Biochemist: Our starting design is a 91-residue minibinder against an archaeal Roadblock/LAMTOR2 domain-containing protein.

Target: MIMSDPKQFDKILTEIIRQDKGIKRVILTDKTGLTIANVSKLAPFPVDTDSIGAIASAVFCASEEQGKNLQIGDLEIVTSEFSDGKIFASACGKGVLSVVSGAEVNIGLIRLVMKKQGKELADELDKFLAVETSTPAKSKELDEEGLKQALEELEKV

Starting design: SRRARMRELRRMIRSMIVRIQVMKVMIATILAVFNDPYTDDFRRLFNILSNTERRLQNMLRNDPPEAEILFVLSLGERAAVAFLTILDLRQ

Backbone model:
């Protein structure tokens, strides 16, 4: 009935950012760092929003690989604490949810909000990706032979 | 306007460069930590990403025709699909 709706992502992100005065930015990306949606109380400065989410997703995914290597289970959240703020990144279905906050936020509240609203957001992302993959499934997934062919073609250009 | 279109194309180039840099960091992390079954595929993809990044960076300096910009951006998208494919196959 209703296909994926970009406004639904923005609605959920807005609900997240309104949970606390200290939440300044909320960004949803895929695992390549592509921004899917974002909401901000701050003007982009000195970097734009695309860079913020992309870098946060890289930190999350690198930490995820470390957890696999150490065999300590699935990564739930990465918390980066700076003198004047915090960055949180968590899994969100096949994507990454990032929250930028002030230094004084309650970490427990942020973790709870990301878990609760993040589940809702992950469900919407799953719906969005299901529409994208169901119609041209062959073109969106490569098997090992398709991967080798794609790499060969990319190497020739 | 032509100026607005050129600003949008340059934004797309910068966005793809950041995504490429992210994927390269992730690949470097994987290769540094694991003897992964897909090590050769990751190495090939890292080289593809590096070449595509360099081409995009040159385009910010040289302002080539739109068709060339869109083609190289499409190479970045195809590399991203390959990256996600390797991640899926690894599971």
């Amino acid at each position: 009935m209703i296909m994926s709706d970009p406004k639904q992502f923005d609605k959920i992100l807005t609900e997240i950012i309104r949970q606390d005065k200290g939440i300044k930015r909320v960004i949803l990306t895929d695992k390549t760092g592509l921004t899917i949606a974002n909401v901000s109380k701050l003007a982009p400065f000195p970097v734009d929003t695309d860079s913020i989410g992309a870098i946060a997703s890289a930190v999350f995914c690198a930490s995820e690989e470390q957890g696999k290597n150490l065999q300590i289970g699935d990564l739930e959240i990465v918390t980066s604490e700076f003198s004047d703020g915090k960055i949180f990144a968590s899994a969100c279905g096949k994507g990454v949810l990032s929250v930028v906050s002030g230094a004084e936020v309650n970490i427990g509240l942020i973790r709870l909000v990301m878990k609760k609203q993040g589940k809702e957001l992950a469900d919407e992302l799953d719906k969005f990706l299901a529409v994208e993959t169901s119609t041209p499934a062959k073109s969106k997934e490569l098997d090992e032979e398709g991967l080798k062919q794609a790499l060969e073609e990319l190497e020739k250009v | 306007s032509r100026r607005a279109r050129m600003r949008e194309l340059r934004r797309m180039i910068r966005s793809m460069i950041v995504r490429i840099q992210v994927m390269k960091v992730m690949i470097a992390t994987i290769l540094a930590v694991f003897n992964d079954p897909y090590t050769d595929d990751f190495r090939r993809l890292f080289n593809i990403l590096s070449n595509t990044e360099r081409r995009l960076q040159n385009m910010l300096r040289n302002d080539p025709p739109e068709a060339e910009i869109l083609f190289v951006l499409s190479l970045g998208e195809r590399a991203a699909v390959a990256f996600l494919t390797i991640l899926d196959l690894r599971q």

How does it sit?

Structural biologist: Binder helix 1 lies along the target helix spanning Ala54 to Asn69 and reaches the target's Thr32 loop, which helix 3 also touches. Helices 2 and 3 hold the target's Leu147, Leu151 and Leu154, with salt bridges alongside. These structures and binding effects may be plausible, but all are computed, not measured.

Biochemist: Call the best design so far the parent. What does methionine 26 to valine do?

Structural biologist: Met26, in binder helix 1, rests against target Ala58 and Cys61. The substitution is a predicted gain and is kept. Valine still touches Cys61, and binder Phe83 now meets target Thr32, so a compact side chain may let the surfaces settle together.

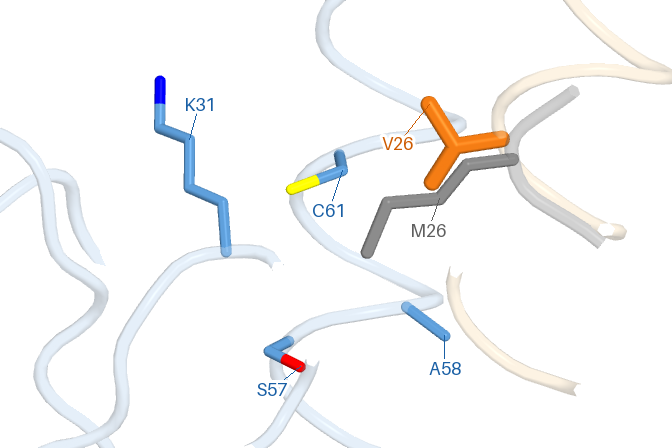
Methionine 26 to valine, old side chain gray and new orange, with target Lys31, Ser57, Ala58 and Cys61 in blue. The close-ups each come from a single predicted structure, whose polar contacts are dashed; some don't hold up in repeat predictions, and the text doesn't count them.

Biochemist: What about combining isoleucine 30 to phenylalanine, phenylalanine 83 to histidine and arginine 90 to alanine?

Structural biologist: Binder Ile30 touches target Glu65, Arg90 forms a salt bridge with it, and Phe83 meets target Thr32. This variant comes out behind in the prediction. Phe30 retains its contact, but His83 only grazes the target loop and the salt bridge disappears. Either loss could matter, though neither is isolated.

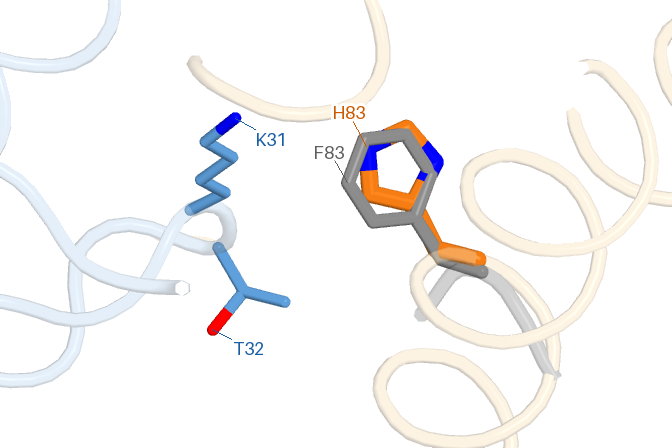
Phenylalanine 83 to histidine, beside target Lys31 and Thr32.

Biochemist: And isoleucine 30 to arginine, alone?

Structural biologist: Replacing the isoleucine against target Glu65 is disfavored by the calculation. Arginine hydrogen-bonds to target Asn69 instead of pairing with the glutamate, which apparently fails to repay the lost packing.

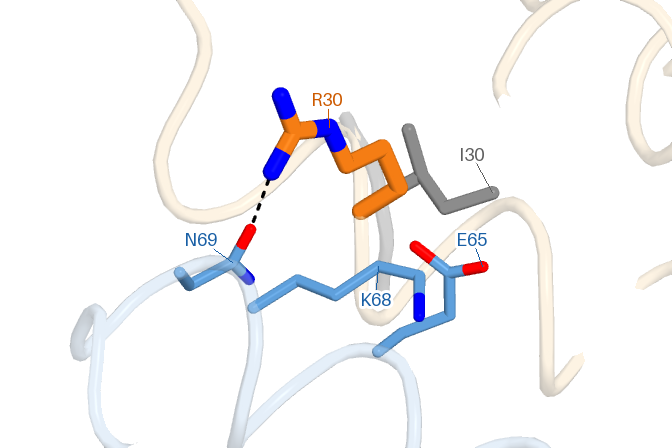
Isoleucine 30 to arginine, with target Glu65, Lys68 and Asn69.

Biochemist: How does valine 33 to leucine fare?

Structural biologist: Val33, at the end of binder helix 1, touches target Asn69. The calculation favors leucine, and this variant becomes the parent. It also reaches target Glu65 and Gln66, so its extra length probably covers more of that helix.

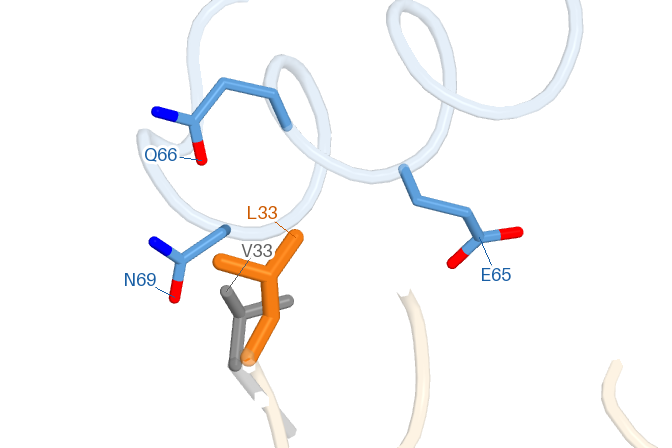
Valine 33 to leucine, with target Glu65, Gln66 and Asn69.

Biochemist: What happens with isoleucine 48 to arginine, in helix 2?

Structural biologist: Binder Ile48 lies against target Leu151, Leu154 and Glu155. The prediction is essentially unchanged, so the parent stays. Arginine loses Leu151 but keeps the others, perhaps using its aliphatic stem.

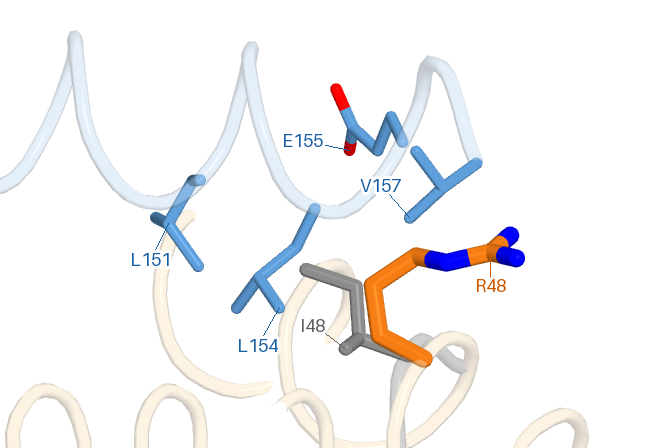
Isoleucine 48 to arginine, near target Leu151, Leu154, Glu155 and Val157.

Biochemist: And isoleucine 48 to leucine?

Structural biologist: Starting from the same contacts, this variant comes out level and is not kept. Leucine also lets go of target Leu151, suggesting that this position can spare that contact.

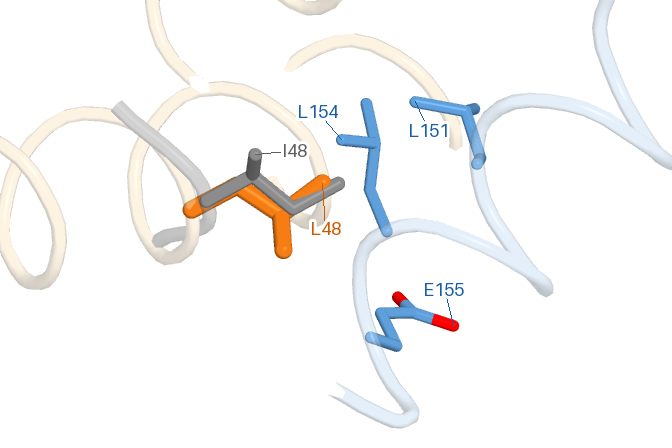
Isoleucine 48 to leucine, near target Leu151, Leu154 and Glu155.

Biochemist: What about proline 37 to glutamate?

Structural biologist: Pro37, in the loop after binder helix 1, has no lasting target contact. The variant comes out ahead in the prediction and is carried forward. Glutamate finds no partner either. The backbone of binder Leu33 gains a hydrogen bond to target Asn69, but other hydrogen bonds vanish, so the contacts offer no clear explanation.

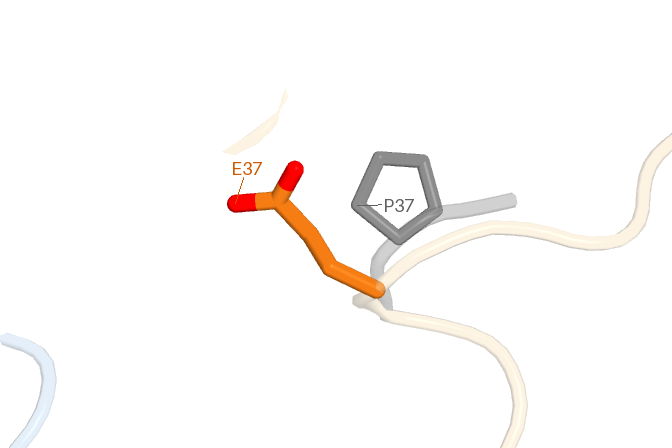
Proline 37 to glutamate, with no target residue near enough to draw.

Biochemist: How about valine 26 to phenylalanine?

Structural biologist: Binder Val26 touches target Cys61, and replacing it gives a predicted loss. The ring additionally reaches target Lys31 and Glu65, while the backbone hydrogen bond to Asn69 goes. Like methionine, it may be too large for close seating.

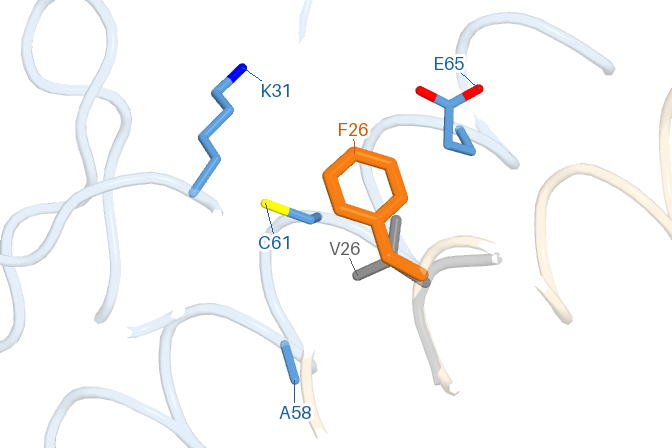
Valine 26 to phenylalanine, among target Lys31, Ala58, Cys61 and Glu65.

Biochemist: Take phenylalanine 34 to tryptophan, leucine 45 to phenylalanine and leucine 75 to phenylalanine together.

Structural biologist: Binder Phe34 contacts target Lys68 and Asn69, Leu45 meets target Leu151, and Leu75 meets target Leu154 and Val157. The calculation disfavors the combination. Those contacts survive, and Trp34 adds a hydrogen bond to target Glu65, but binder Arg78 loses its salt bridge to target Glu153. Added bulk may displace neighbors, though no single substitution can be blamed.

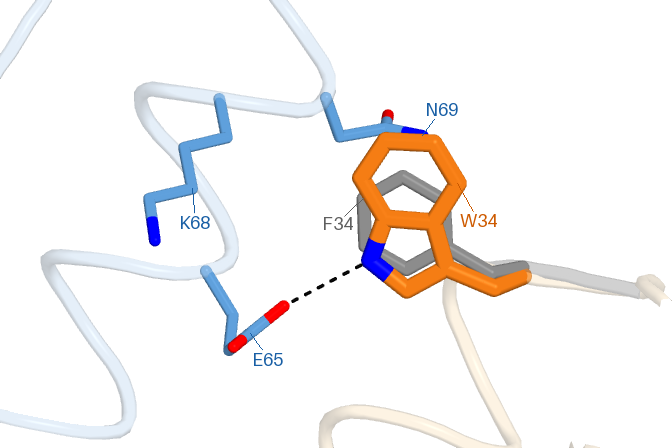
Phenylalanine 34 to tryptophan, with target Glu65, Lys68 and Asn69.

Biochemist: And alanine 4 to arginine, valine 22 to alanine and phenylalanine 34 to histidine?

Structural biologist: Binder Ala4 has no steady partner, Val22 touches target Thr32, Ala54 and Ala58, and Phe34 lies on target Lys68 and Asn69. The result is a predicted gain, and all three enter the parent. Arg4 stays unengaged, Ala22 retains only Ala54, and His34 keeps Asn69 while hydrogen-bonding to target Glu65. Binder Val18 and Arg19 gain contacts, hinting that helix 1 sits closer, but the credit cannot be divided.

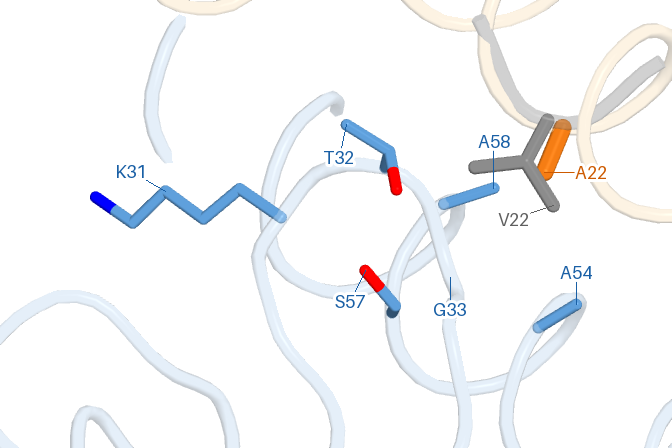
Valine 22 to alanine, facing target Thr32, Gly33, Ala54 and Ala58.

Biochemist: What does alanine 22 to phenylalanine do?

Structural biologist: Binder Ala22 touches just target Ala54. This variant falls far behind in the prediction. The ring reaches target Lys31, Thr32, Gly33, Ser57 and Ala58, while binder Val18 and Val25 lose their hold on the target alanines. It probably acts as a wedge: touching more residues need not mean fitting better.

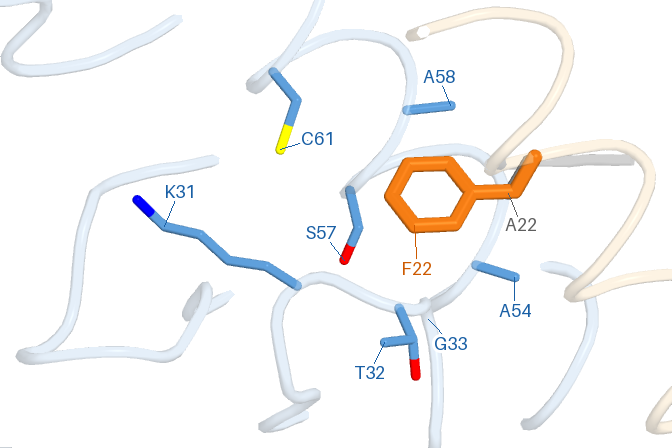
Alanine 22 to phenylalanine, among target Lys31, Thr32, Gly33, Ala54, Ser57 and Ala58.

Biochemist: And arginine 44 to phenylalanine?

Structural biologist: Arg44, in binder helix 2, leans on target Leu151 and forms a salt bridge with target Glu155. A loss is predicted. Phenylalanine touches both, plus target Glu152, but offers no positive charge, which likely suits this acidic patch poorly.

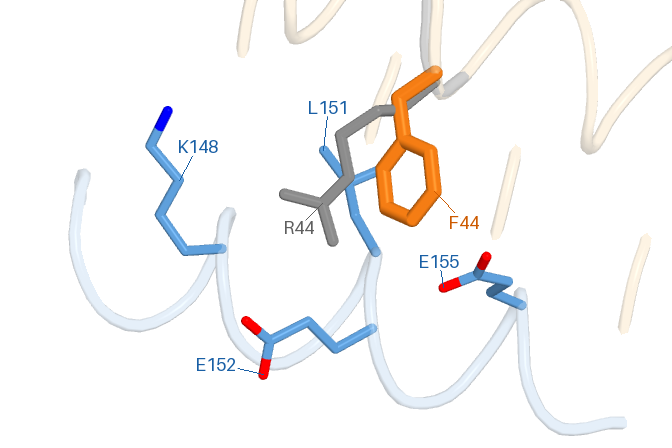
Arginine 44 to phenylalanine, near target Lys148, Leu151, Glu152 and Glu155.

Biochemist: What of valine 18 to isoleucine?

Structural biologist: Val18, in binder helix 1, contacts target Ser51 and Ala54. The calculation has no real preference, so valine stays. Isoleucine touches only Ser51, and its extra carbon seems to buy nothing.

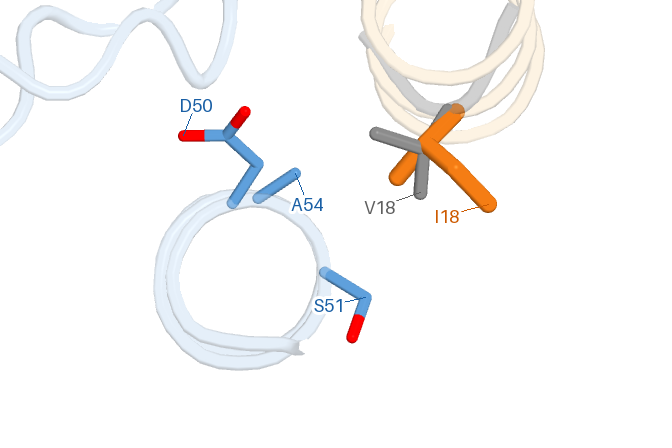
Valine 18 to isoleucine, beside target Asp50, Ser51 and Ala54.

Biochemist: What about the reversal, glutamate 37 to proline?

Structural biologist: In this parent, binder Glu37 sits near the like charge of target Glu144. The prediction hardly moves, and glutamate stays. Proline removes that possible repulsion, but binder His34 loses its target contacts. These effects may offset each other, and glutamate's earlier advantage does not reappear in this background.

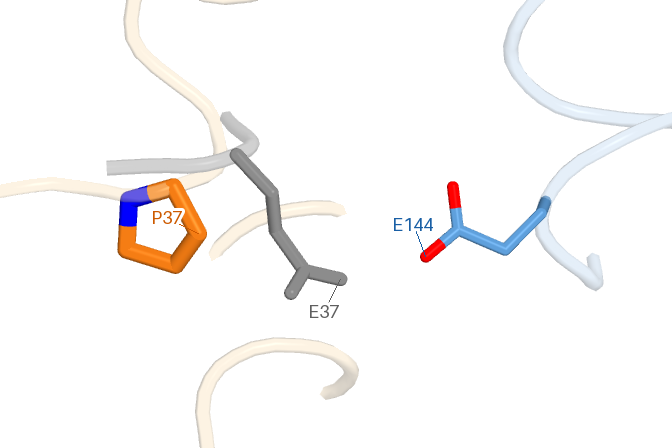
Glutamate 37 to proline, near target Glu144.

Biochemist: How does leucine 84 to histidine fare?

Structural biologist: Leu84, in binder helix 3, rests on target Thr32. The predicted loss is large. Histidine makes no stable contact, and binder Val81 parts from target Lys140. A polar ring probably cannot replace leucine's nonpolar fit against the threonine.

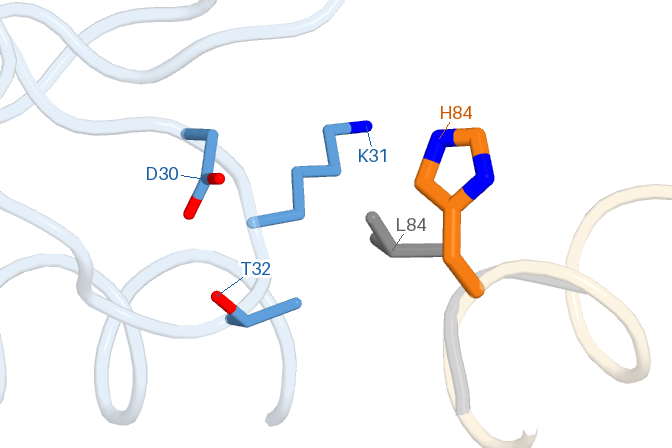
Leucine 84 to histidine, by target Asp30, Lys31 and Thr32.

Biochemist: And valine 26 to isoleucine?

Structural biologist: Binder Val26 now touches target Ala58 and Cys61. The variant roughly ties with the parent, which is retained. Isoleucine keeps both contacts, consistent with a site that accepts compact beta-branched side chains more readily than methionine or phenylalanine.

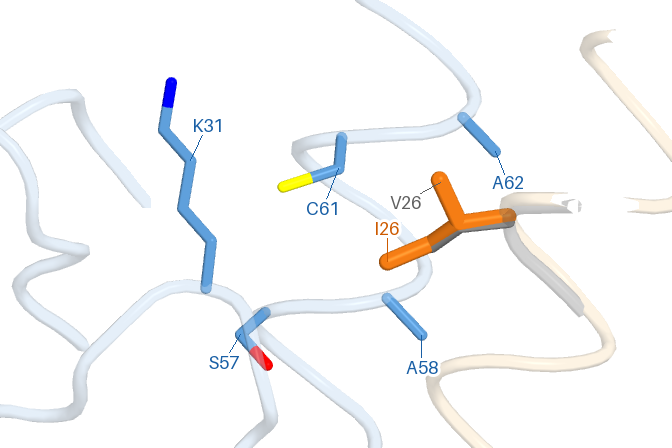
Valine 26 to isoleucine, with target Ala58, Cys61 and Ala62.

Biochemist: What about alanine 22 to glycine?

Structural biologist: This removes the methyl group touching target Ala54. The predicted effect is neutral, so alanine remains. Glycine merely brushes target Ala58 and neighboring packing thins, but binder Arg19 gains a hydrogen bond to the backbone of target Thr32, which may compensate.

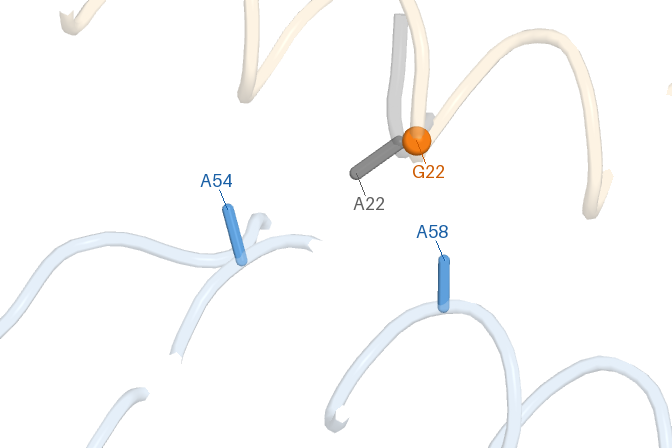
Alanine 22 to glycine, opposite target Ala54 and Ala58.

Biochemist: And glutamate 37 to lysine?

Structural biologist: Binder Glu37 lies near target Glu144. Reversing its charge leaves the prediction about the same, and the parent stands. Lysine does form a salt bridge with Glu144, but such a pair on a loop may be worth little in competition with water.

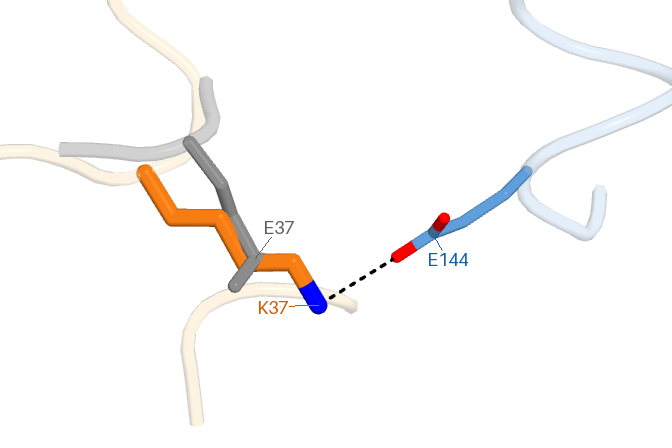
Glutamate 37 to lysine, near target Glu144.

Biochemist: Which design is best overall?

Structural biologist: The one carrying alanine 4 to arginine, valine 22 to alanine, methionine 26 to valine, valine 33 to leucine, phenylalanine 34 to histidine and proline 37 to glutamate. It comes out far ahead of the start in the prediction, with a confidently modelled interface.

Final design: SRRRRMRELRRMIRSMIVRIQAMKVVIATILALHNDEYTDDFRRLFNILSNTERRLQNMLRNDPPEAEILFVLSLGERAAVAFLTILDLRQ

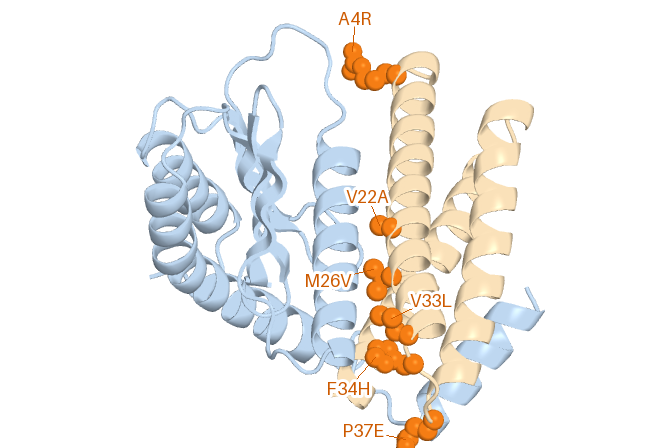
The final complex, target pale blue and binder pale orange, with side chains that differ from the start as orange spheres.

Biochemist: So what does this target want from a binder?

Structural biologist: Where helix 1 crosses target Ala54, Ala58 and Cys61, the predictions favor compact side chains: alanine or glycine at binder position 22, and valine or isoleucine at 26. Toward target Glu65 and Asn69, they favor isoleucine over arginine at 30 and leucine over valine at 33. Binder His34 has support only as part of a combination.

Elsewhere they favor binder Leu84 against target Thr32, and binder Arg44 paired with target Glu155. Binder Leu45, Leu75 and Ile86 cover the target's leucines in the model, though none is varied alone. Positions 18 and 48 tolerate the alternatives tried, as does 37 in the final background. The predictions most clearly argue against phenylalanine at 22 and histidine at 84, followed by bulk at 26 and trading the charge at 44 for an aromatic ring.